# Variants of a minibinder against SWR1-complex protein 7

The target was SWR1-complex protein 7 from Kluyveromyces lactis, or possibly one domain of it. Its site was a long, mostly helical surface, with aliphatic side chains and tyrosines interspersed among polar and charged groups.

Target sequence: MSTQNDSIALLLLQITLYHQQELAHADSSLSLDELLVEPIVDNTVVEKFTSHSMVQIYAPELAPLNIRSIKGLISDLFTNTNIQEPKNLITLANHYYSERLNYLQEEKIPELIQQMKDEYRKLAE

The binder had 80 residues and met this surface with two helices.

Starting sequence: MLSRYDSPEWRELREFWRKVRGLREYARQISRQAFRELMEEAAGDGASEAEKKRIIYALMARYLGPIFQELQGYIEVAEQ

Modelled complex:
Amino acid sequence: MSTQNDSIALLLLQITLYHQQELAHADSSLSLDELLVEPIVDNTVVEKFTSHSMVQIYAPELAPLNIRSIKGLISDLFTNTNIQEPKNLITLANHYYSERLNYLQEEKIPELIQQMKDEYRKLAE
Amino acid sequence: MLSRYDSPEWRELREFWRKVRGLREYARQISRQAFRELMEEAAGDGASEAEKKRIIYALMARYLGPIFQELQGYIEVAEQ
């Protein structure tokens, strides 16, 4: 499993989720509960995602993706993410947030600090 | 209507945003601790304090910069 793709997946879910809230707020005929299960993925989601600094820096190969490809990424997240709760944008986002933050705090940040110290100490020898 | 915004999963999501900010502050704290630790160590012959700082800052940017950029990215989306 690619841990850098988890951070990008989380970003995409976050952008998509906030957009559904905006759509439901602007149009009272749209049900947020239904949008959370079957989100509307339009050019606003695509633009916010592909132009985001995290994508530009960490996953630039995703910047030229079109709306069909972005819809596919979201569909893959719904299909391939295994959780016990009913799947929607919130429960999927909570899953990736929980795993990513825990990984960063408990494993990745301490590892990076130690690697940095080790490299400095070798340089200082 | 209000119940949609106060479900357990919505509360968890809002807590995550608070946790991202807390994690950023934690990362800043341990980075400062590491900086001080390395500055206090003997640098070998002739290295200036300014040169030690420059090297440590460059290493911190390389190893930790991506983490701070990731956390900032989550914060930016949440603040829309």

All structures and outcomes here were computed from models of the interface, and none was measured. Each step made one or more swaps in the incumbent, the best design up to that point, and was compared with it.

1. What Lys52Met/Glu70Leu/Tyr74His produced was weaker predicted binding. On the binder's second helix, Glu70 had formed a salt bridge with target Arg100. Leucine kept the packing against target Met54 and added Tyr58 and Leu104, but could not pair with the arginine. Binder positions 52 and 74 kept their partners, so the lost bridge was a plausible cause, though not an isolated one. The start remained the incumbent.

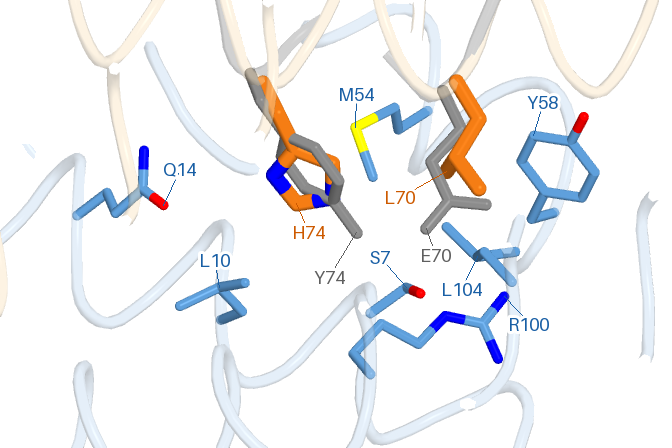
Glu70Leu and Tyr74His near target Leu10, Met54 and Arg100, with old side chains gray, new ones orange and target residues blue. Only one of the repeated predictions is pictured each time, with dashes for its possible hydrogen bonds; some don't hold up in repeat predictions, and the text doesn't count them.

2. The complex bearing Glu9Asp/Glu12Ala/Gly73Asp was predicted to be about as tight as the incumbent's. On the binder's first helix, the shorter Asp9 lost target Ile90 but kept a backbone hydrogen bond with target Asn94, which binder Ala12 hardly reached. On the second helix, Asp73 settled against target His52. These small changes may have cancelled, and none was kept.

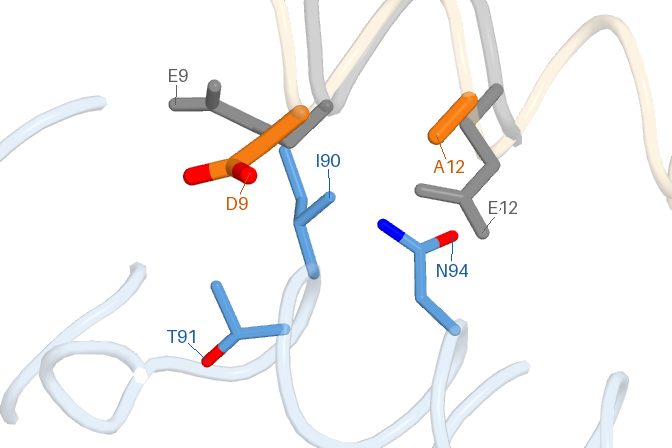
Glu9Asp and Glu12Ala beside target Ile90, Thr91 and Asn94.

3. Gly65Ile left the modelled interaction essentially alone. Neither residue at this second-helix position made a lasting contact with the target, so the added hydrophobic bulk presumably had nothing there to bury against. Glycine stayed.

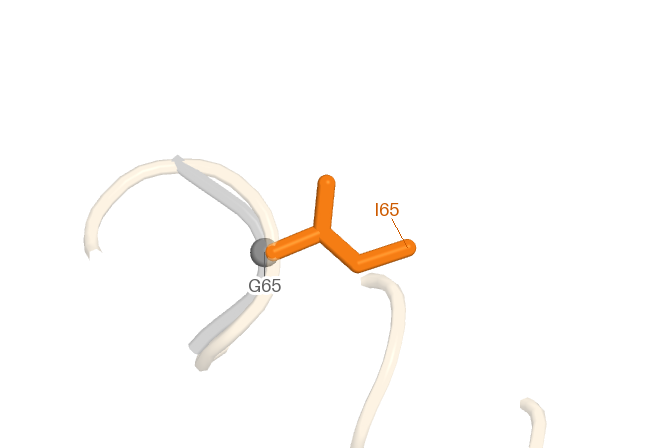
Gly65Ile, with no target residue near enough to draw.

4. Arg4Lys gave much the same predicted binding. The swap preserved a positive charge in the binder's N-terminal loop, where neither side chain consistently engaged the target. It was not carried forward.

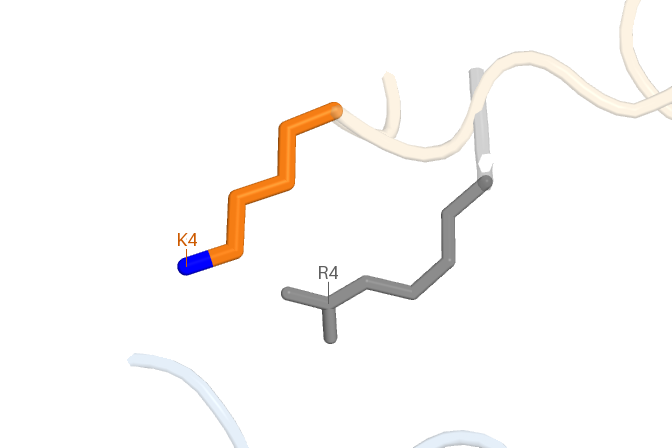
Arg4Lys, with the old binder laid onto the new pose and no target residue close enough to show.

5. With Phe16Val, the modelled complex was likely no different in strength. The ring, on the binder's first helix, had lain against target Tyr97 and Leu101, whereas valine reached only the tyrosine. The larger side chain seemed dispensable in this pose, but the incumbent stood.

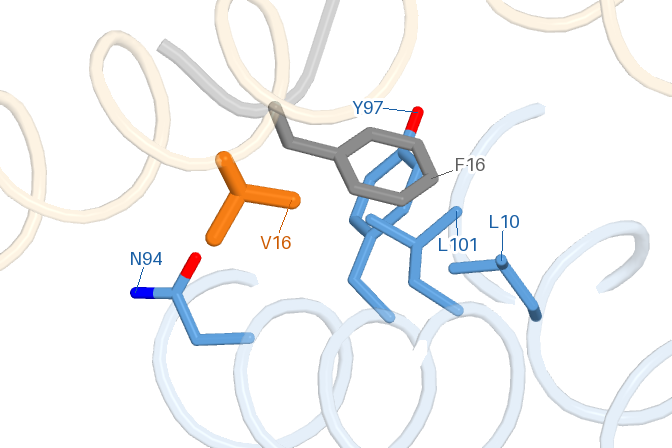
Phe16Val with target Asn94, Tyr97 and Leu101.

6. The thing to know about Val20Trp is that it weakened the predicted interaction. Valine, midway along the first helix, had touched target Leu101, and tryptophan also reached target Leu10, Tyr97 and Arg100. However, binder Leu13 lost its contacts with target Ile90 and Asn94, and binder Tyr26 left target Gln105. The bulky indole may have disturbed the seating of the helix, and valine was retained.

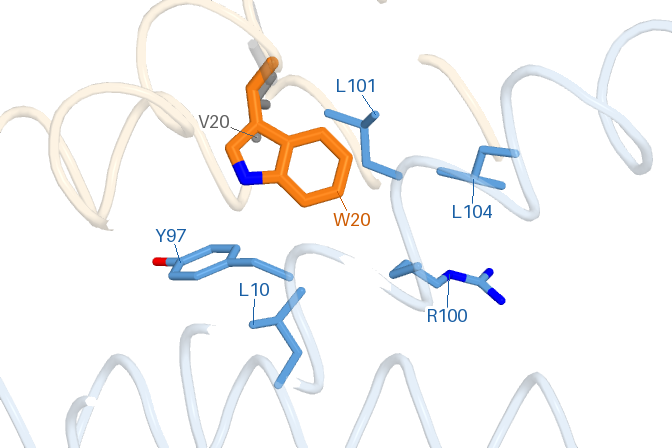
Val20Trp among target Leu10, Tyr97, Arg100 and Leu101.

7. Trp10Phe/Tyr26Phe/Val77Ile produced no clear change in computed binding. On the binder's first helix, the smaller Phe10 held target Ile90 but lost Leu32, while binder Phe26 added target Ile109. On the second, Ile77 kept target Gln14 but lost Ile15. These conservative exchanges seemed to redistribute the packing without improving it, and were set aside.

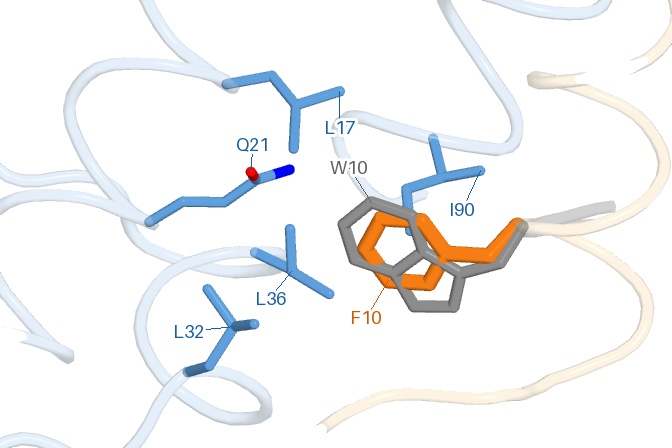
Trp10Phe near target Leu17, Leu32 and Ile90.

8. The binder bearing Tyr26Gln was expected to hold the target about as well as the incumbent. Ring packing against target Gln105 gave way to a hydrogen bond with the same residue, a natural pairing for two amides. This first-helix position apparently accepted either chemistry, and tyrosine stayed.

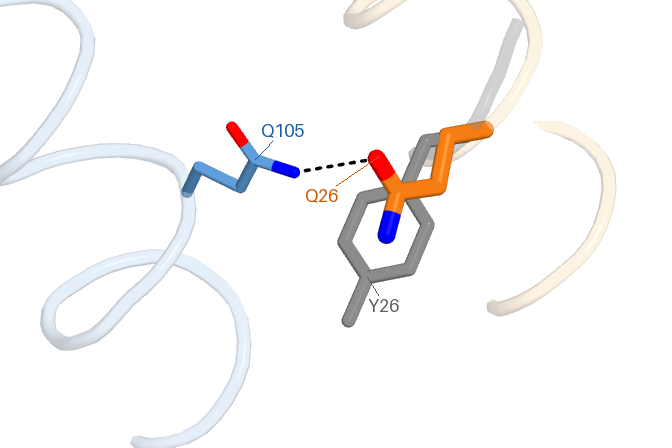
Tyr26Gln beside target Gln105.

9. Ser31Glu made little difference to the predicted interaction. Serine and glutamate both merely grazed target Ile113 from the first helix, and the new charge found no partner on the target. The swap was dropped.

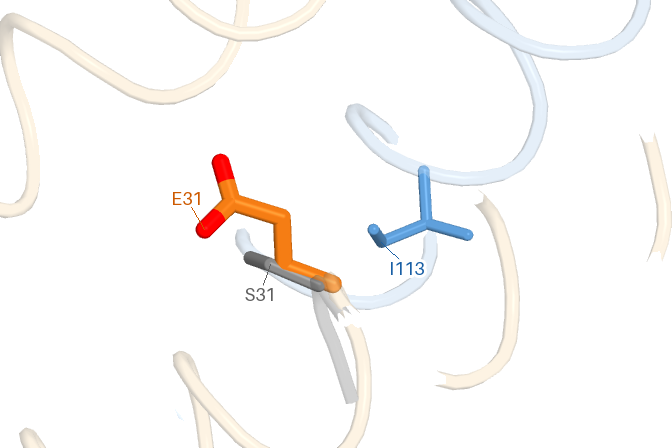
Ser31Glu beside target Ile113.

10. What Glu9Ile/Ala43Asn/Arg62His yielded was weaker computed binding. Binder Ile9 kept target Ile90 but lost Thr91 and the backbone hydrogen bond with Asn94, and neighbouring binder residues lost contacts with the same patch. At the far end of the first helix, Asn43 gained a hydrogen bond to target Tyr120, while on the second, His62 gave up arginine's salt bridge with target Glu119. This step alone could not apportion the loss, and the incumbent stood.

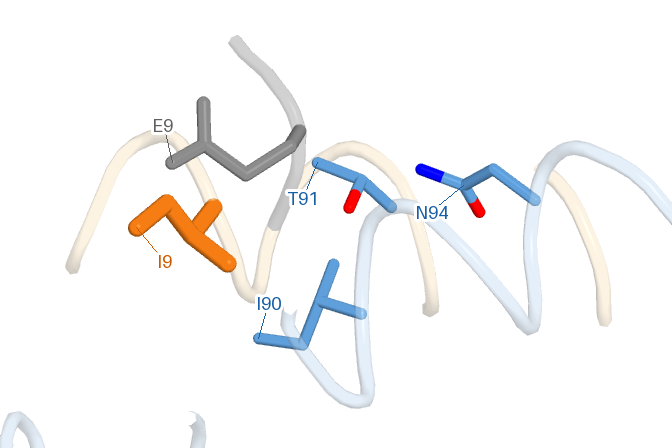
Glu9Ile with target Ile90, Thr91 and Asn94.

11. The complex carrying Leu59Met/Glu70Leu/Gly73His was predicted to be looser. All three lay on the binder's second helix. Met59 kept leucine's partners, and His73 gained packing with target His52 and Met54 and a hydrogen bond to target Ser53. Binder Leu70 again forfeited the bridge to target Arg100. Sharing that loss with step 1 suggested that the charge pair mattered, although it was never removed on its own. Nothing was kept.

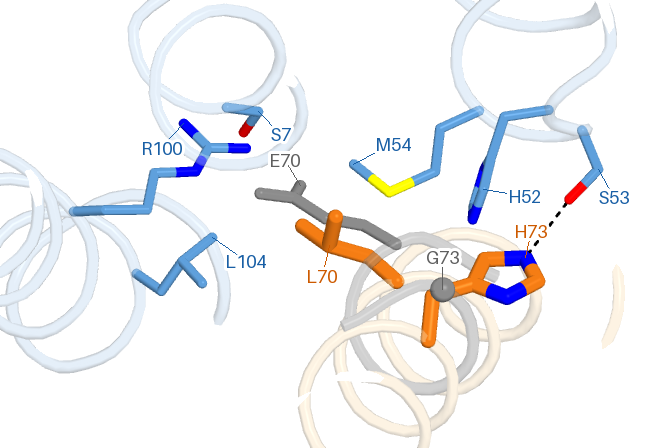
Glu70Leu and Gly73His near target His52, Ser53, Met54 and Arg100.

12. Glu12Ser left the modelled binding strength about where it was. Glutamate had rested against target Asn94 from the first helix, and the shorter serine only brushed it. As with alanine in step 2, that packing appeared to count for little. The start was still the incumbent.

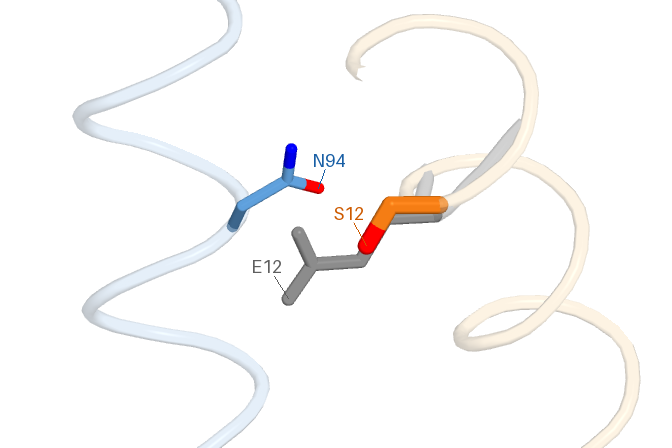
Glu12Ser beside target Asn94.

13. Arg62His alone produced tighter predicted binding and became the incumbent. The salt bridge with target Glu119 disappeared, and histidine made no stable contact in its place. Elsewhere, binder Met1 picked up target Gln21 and His25, and binder Tyr74 reached target Tyr97. The local contacts did not explain the gain, but the result suggested that the loss in step 10 came from the other swaps or from the combination.

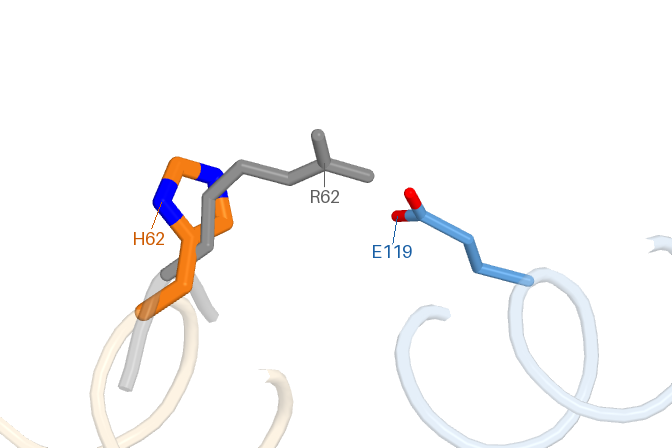
Arg62His beside target Glu119.

14. With Phe16Gln, the modelled complex was likely tighter than the incumbent's. In that incumbent, the ring lay against target Asn94, Tyr97 and Ser98, and glutamine kept only Tyr97. Binder Trp10 gained target Gln21, and binder Glu37 packed against target Lys117. An amide may have suited this partly polar patch in a way that valine had not, though it formed no new hydrogen bond. The swap was carried forward alongside His62.

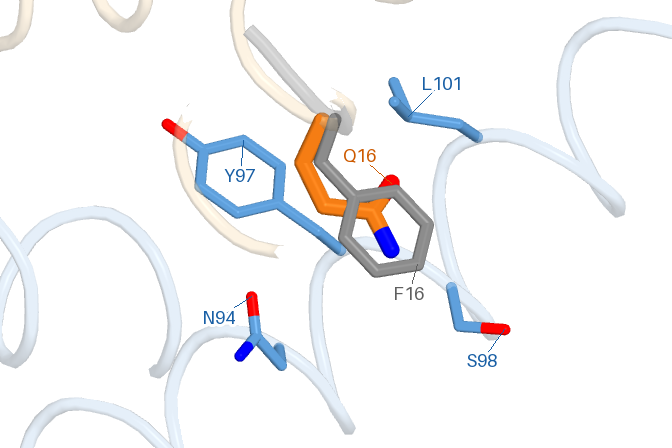
Phe16Gln with target Asn94, Tyr97, Ser98 and Leu101.

15. The thing to know about Tyr5Phe is that it scarcely altered the predicted interaction. Tyrosine in the binder's N-terminal loop had no regular partner, and phenylalanine only skimmed target Gln21. The hydroxyl seemed to contribute little here, and the incumbent was unchanged.

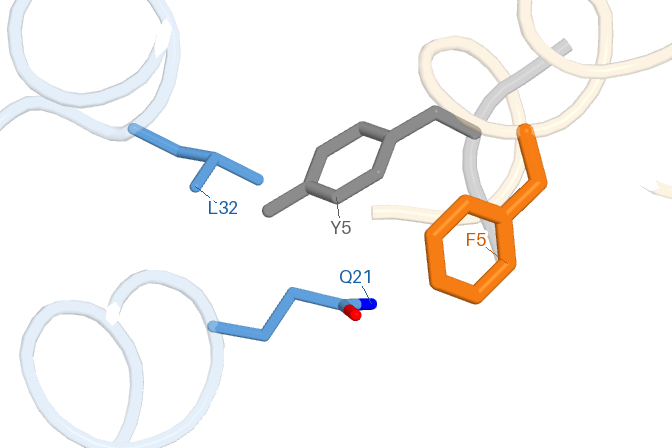
Tyr5Phe near target Gln21 and Leu32.

16. Trp17Arg gave essentially unaltered computed binding. Tryptophan on the first helix had leaned on target Tyr97, whereas arginine packed against target Tyr18 and hydrogen-bonded to it. One tyrosine contact apparently stood in for another, and tryptophan was retained.

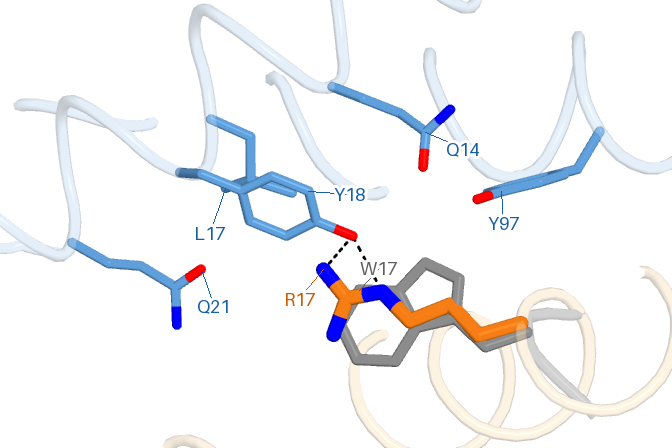
Trp17Arg among target Tyr18, Gln21 and Tyr97.

17. The complex bearing Gln16Phe/Gln33Arg/Asp45Ser was predicted to be tighter, and this variant became the incumbent. The pose shifted. Where glutamine had touched only target Tyr97, the restored ring also met target Gln14, Leu17, Ala93 and Asn94, and binder Glu9 moved from target Ile90 to Leu32. Farther along the first helix, Arg33 gained packing against target Ile113, and in the connecting loop, Ser45 hydrogen-bonded to target Tyr120. A more enclosed setting may explain why phenylalanine suited this pose despite step 14, but no single swap could be credited.

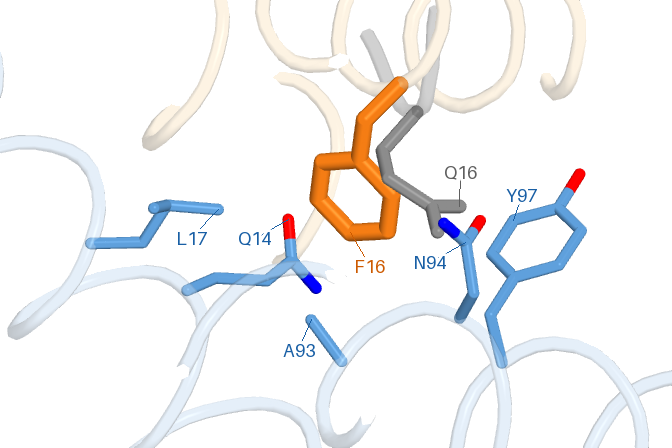
Gln16Phe with target Gln14, Leu17, Ala93, Asn94 and Tyr97, the old binder laid onto the new pose.

The variant from step 17 was the best overall and ranked far above the start in predicted binding, with a confidently modelled interface. Its net changes were Gln33Arg/Asp45Ser/Arg62His.

Final sequence: MLSRYDSPEWRELREFWRKVRGLREYARQISRRAFRELMEEAAGSGASEAEKKRIIYALMAHYLGPIFQELQGYIEVAEQ

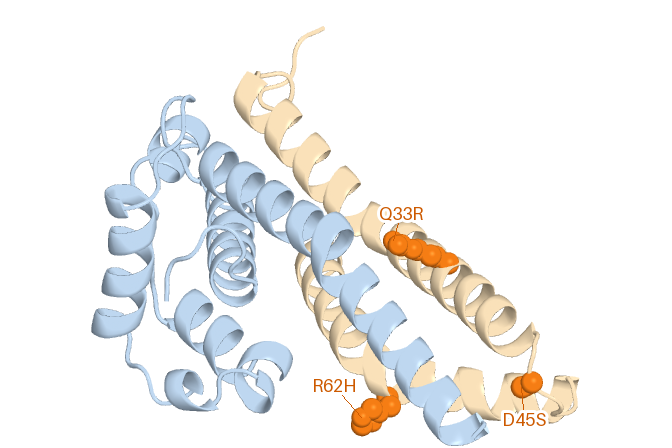
The whole final complex, with the target pale blue, the binder pale orange and side chains that differ from the start as orange spheres.

The predictions favored a long hydrophobic face spread over both binder helices. On the first, Trp10, Leu13, Phe16 and Trp17 covered the target patch around Leu17, Gln21, Leu32 and Ile90, and binder Val20 and Leu23 supplied aliphatic packing around target Tyr97. On the second, Ile55, Ile56, Leu59, Tyr63, Leu64 and Ile67 followed the target helix from Ile109 to Tyr120, and binder Tyr74 lay against target Leu10 and Met54. Many of these positions were never varied, so their importance was inferred from contacts.

Among polar residues, the predictions favored keeping binder Glu70 opposite target Arg100 and placing histidine rather than arginine at binder position 62, so a salt bridge was not automatically worth having. The best model also paired binder Glu37 and Glu41 with target Lys117 and Arg121. Binder position 16 depended on context, with glutamine preferred in the earlier pose and phenylalanine accompanying Arg33 and Ser45 in the shifted one. The models argued against tryptophan at binder position 20 and, less certainly, against leucine at 70 or the combination of Ile9 and Asn43 with His62.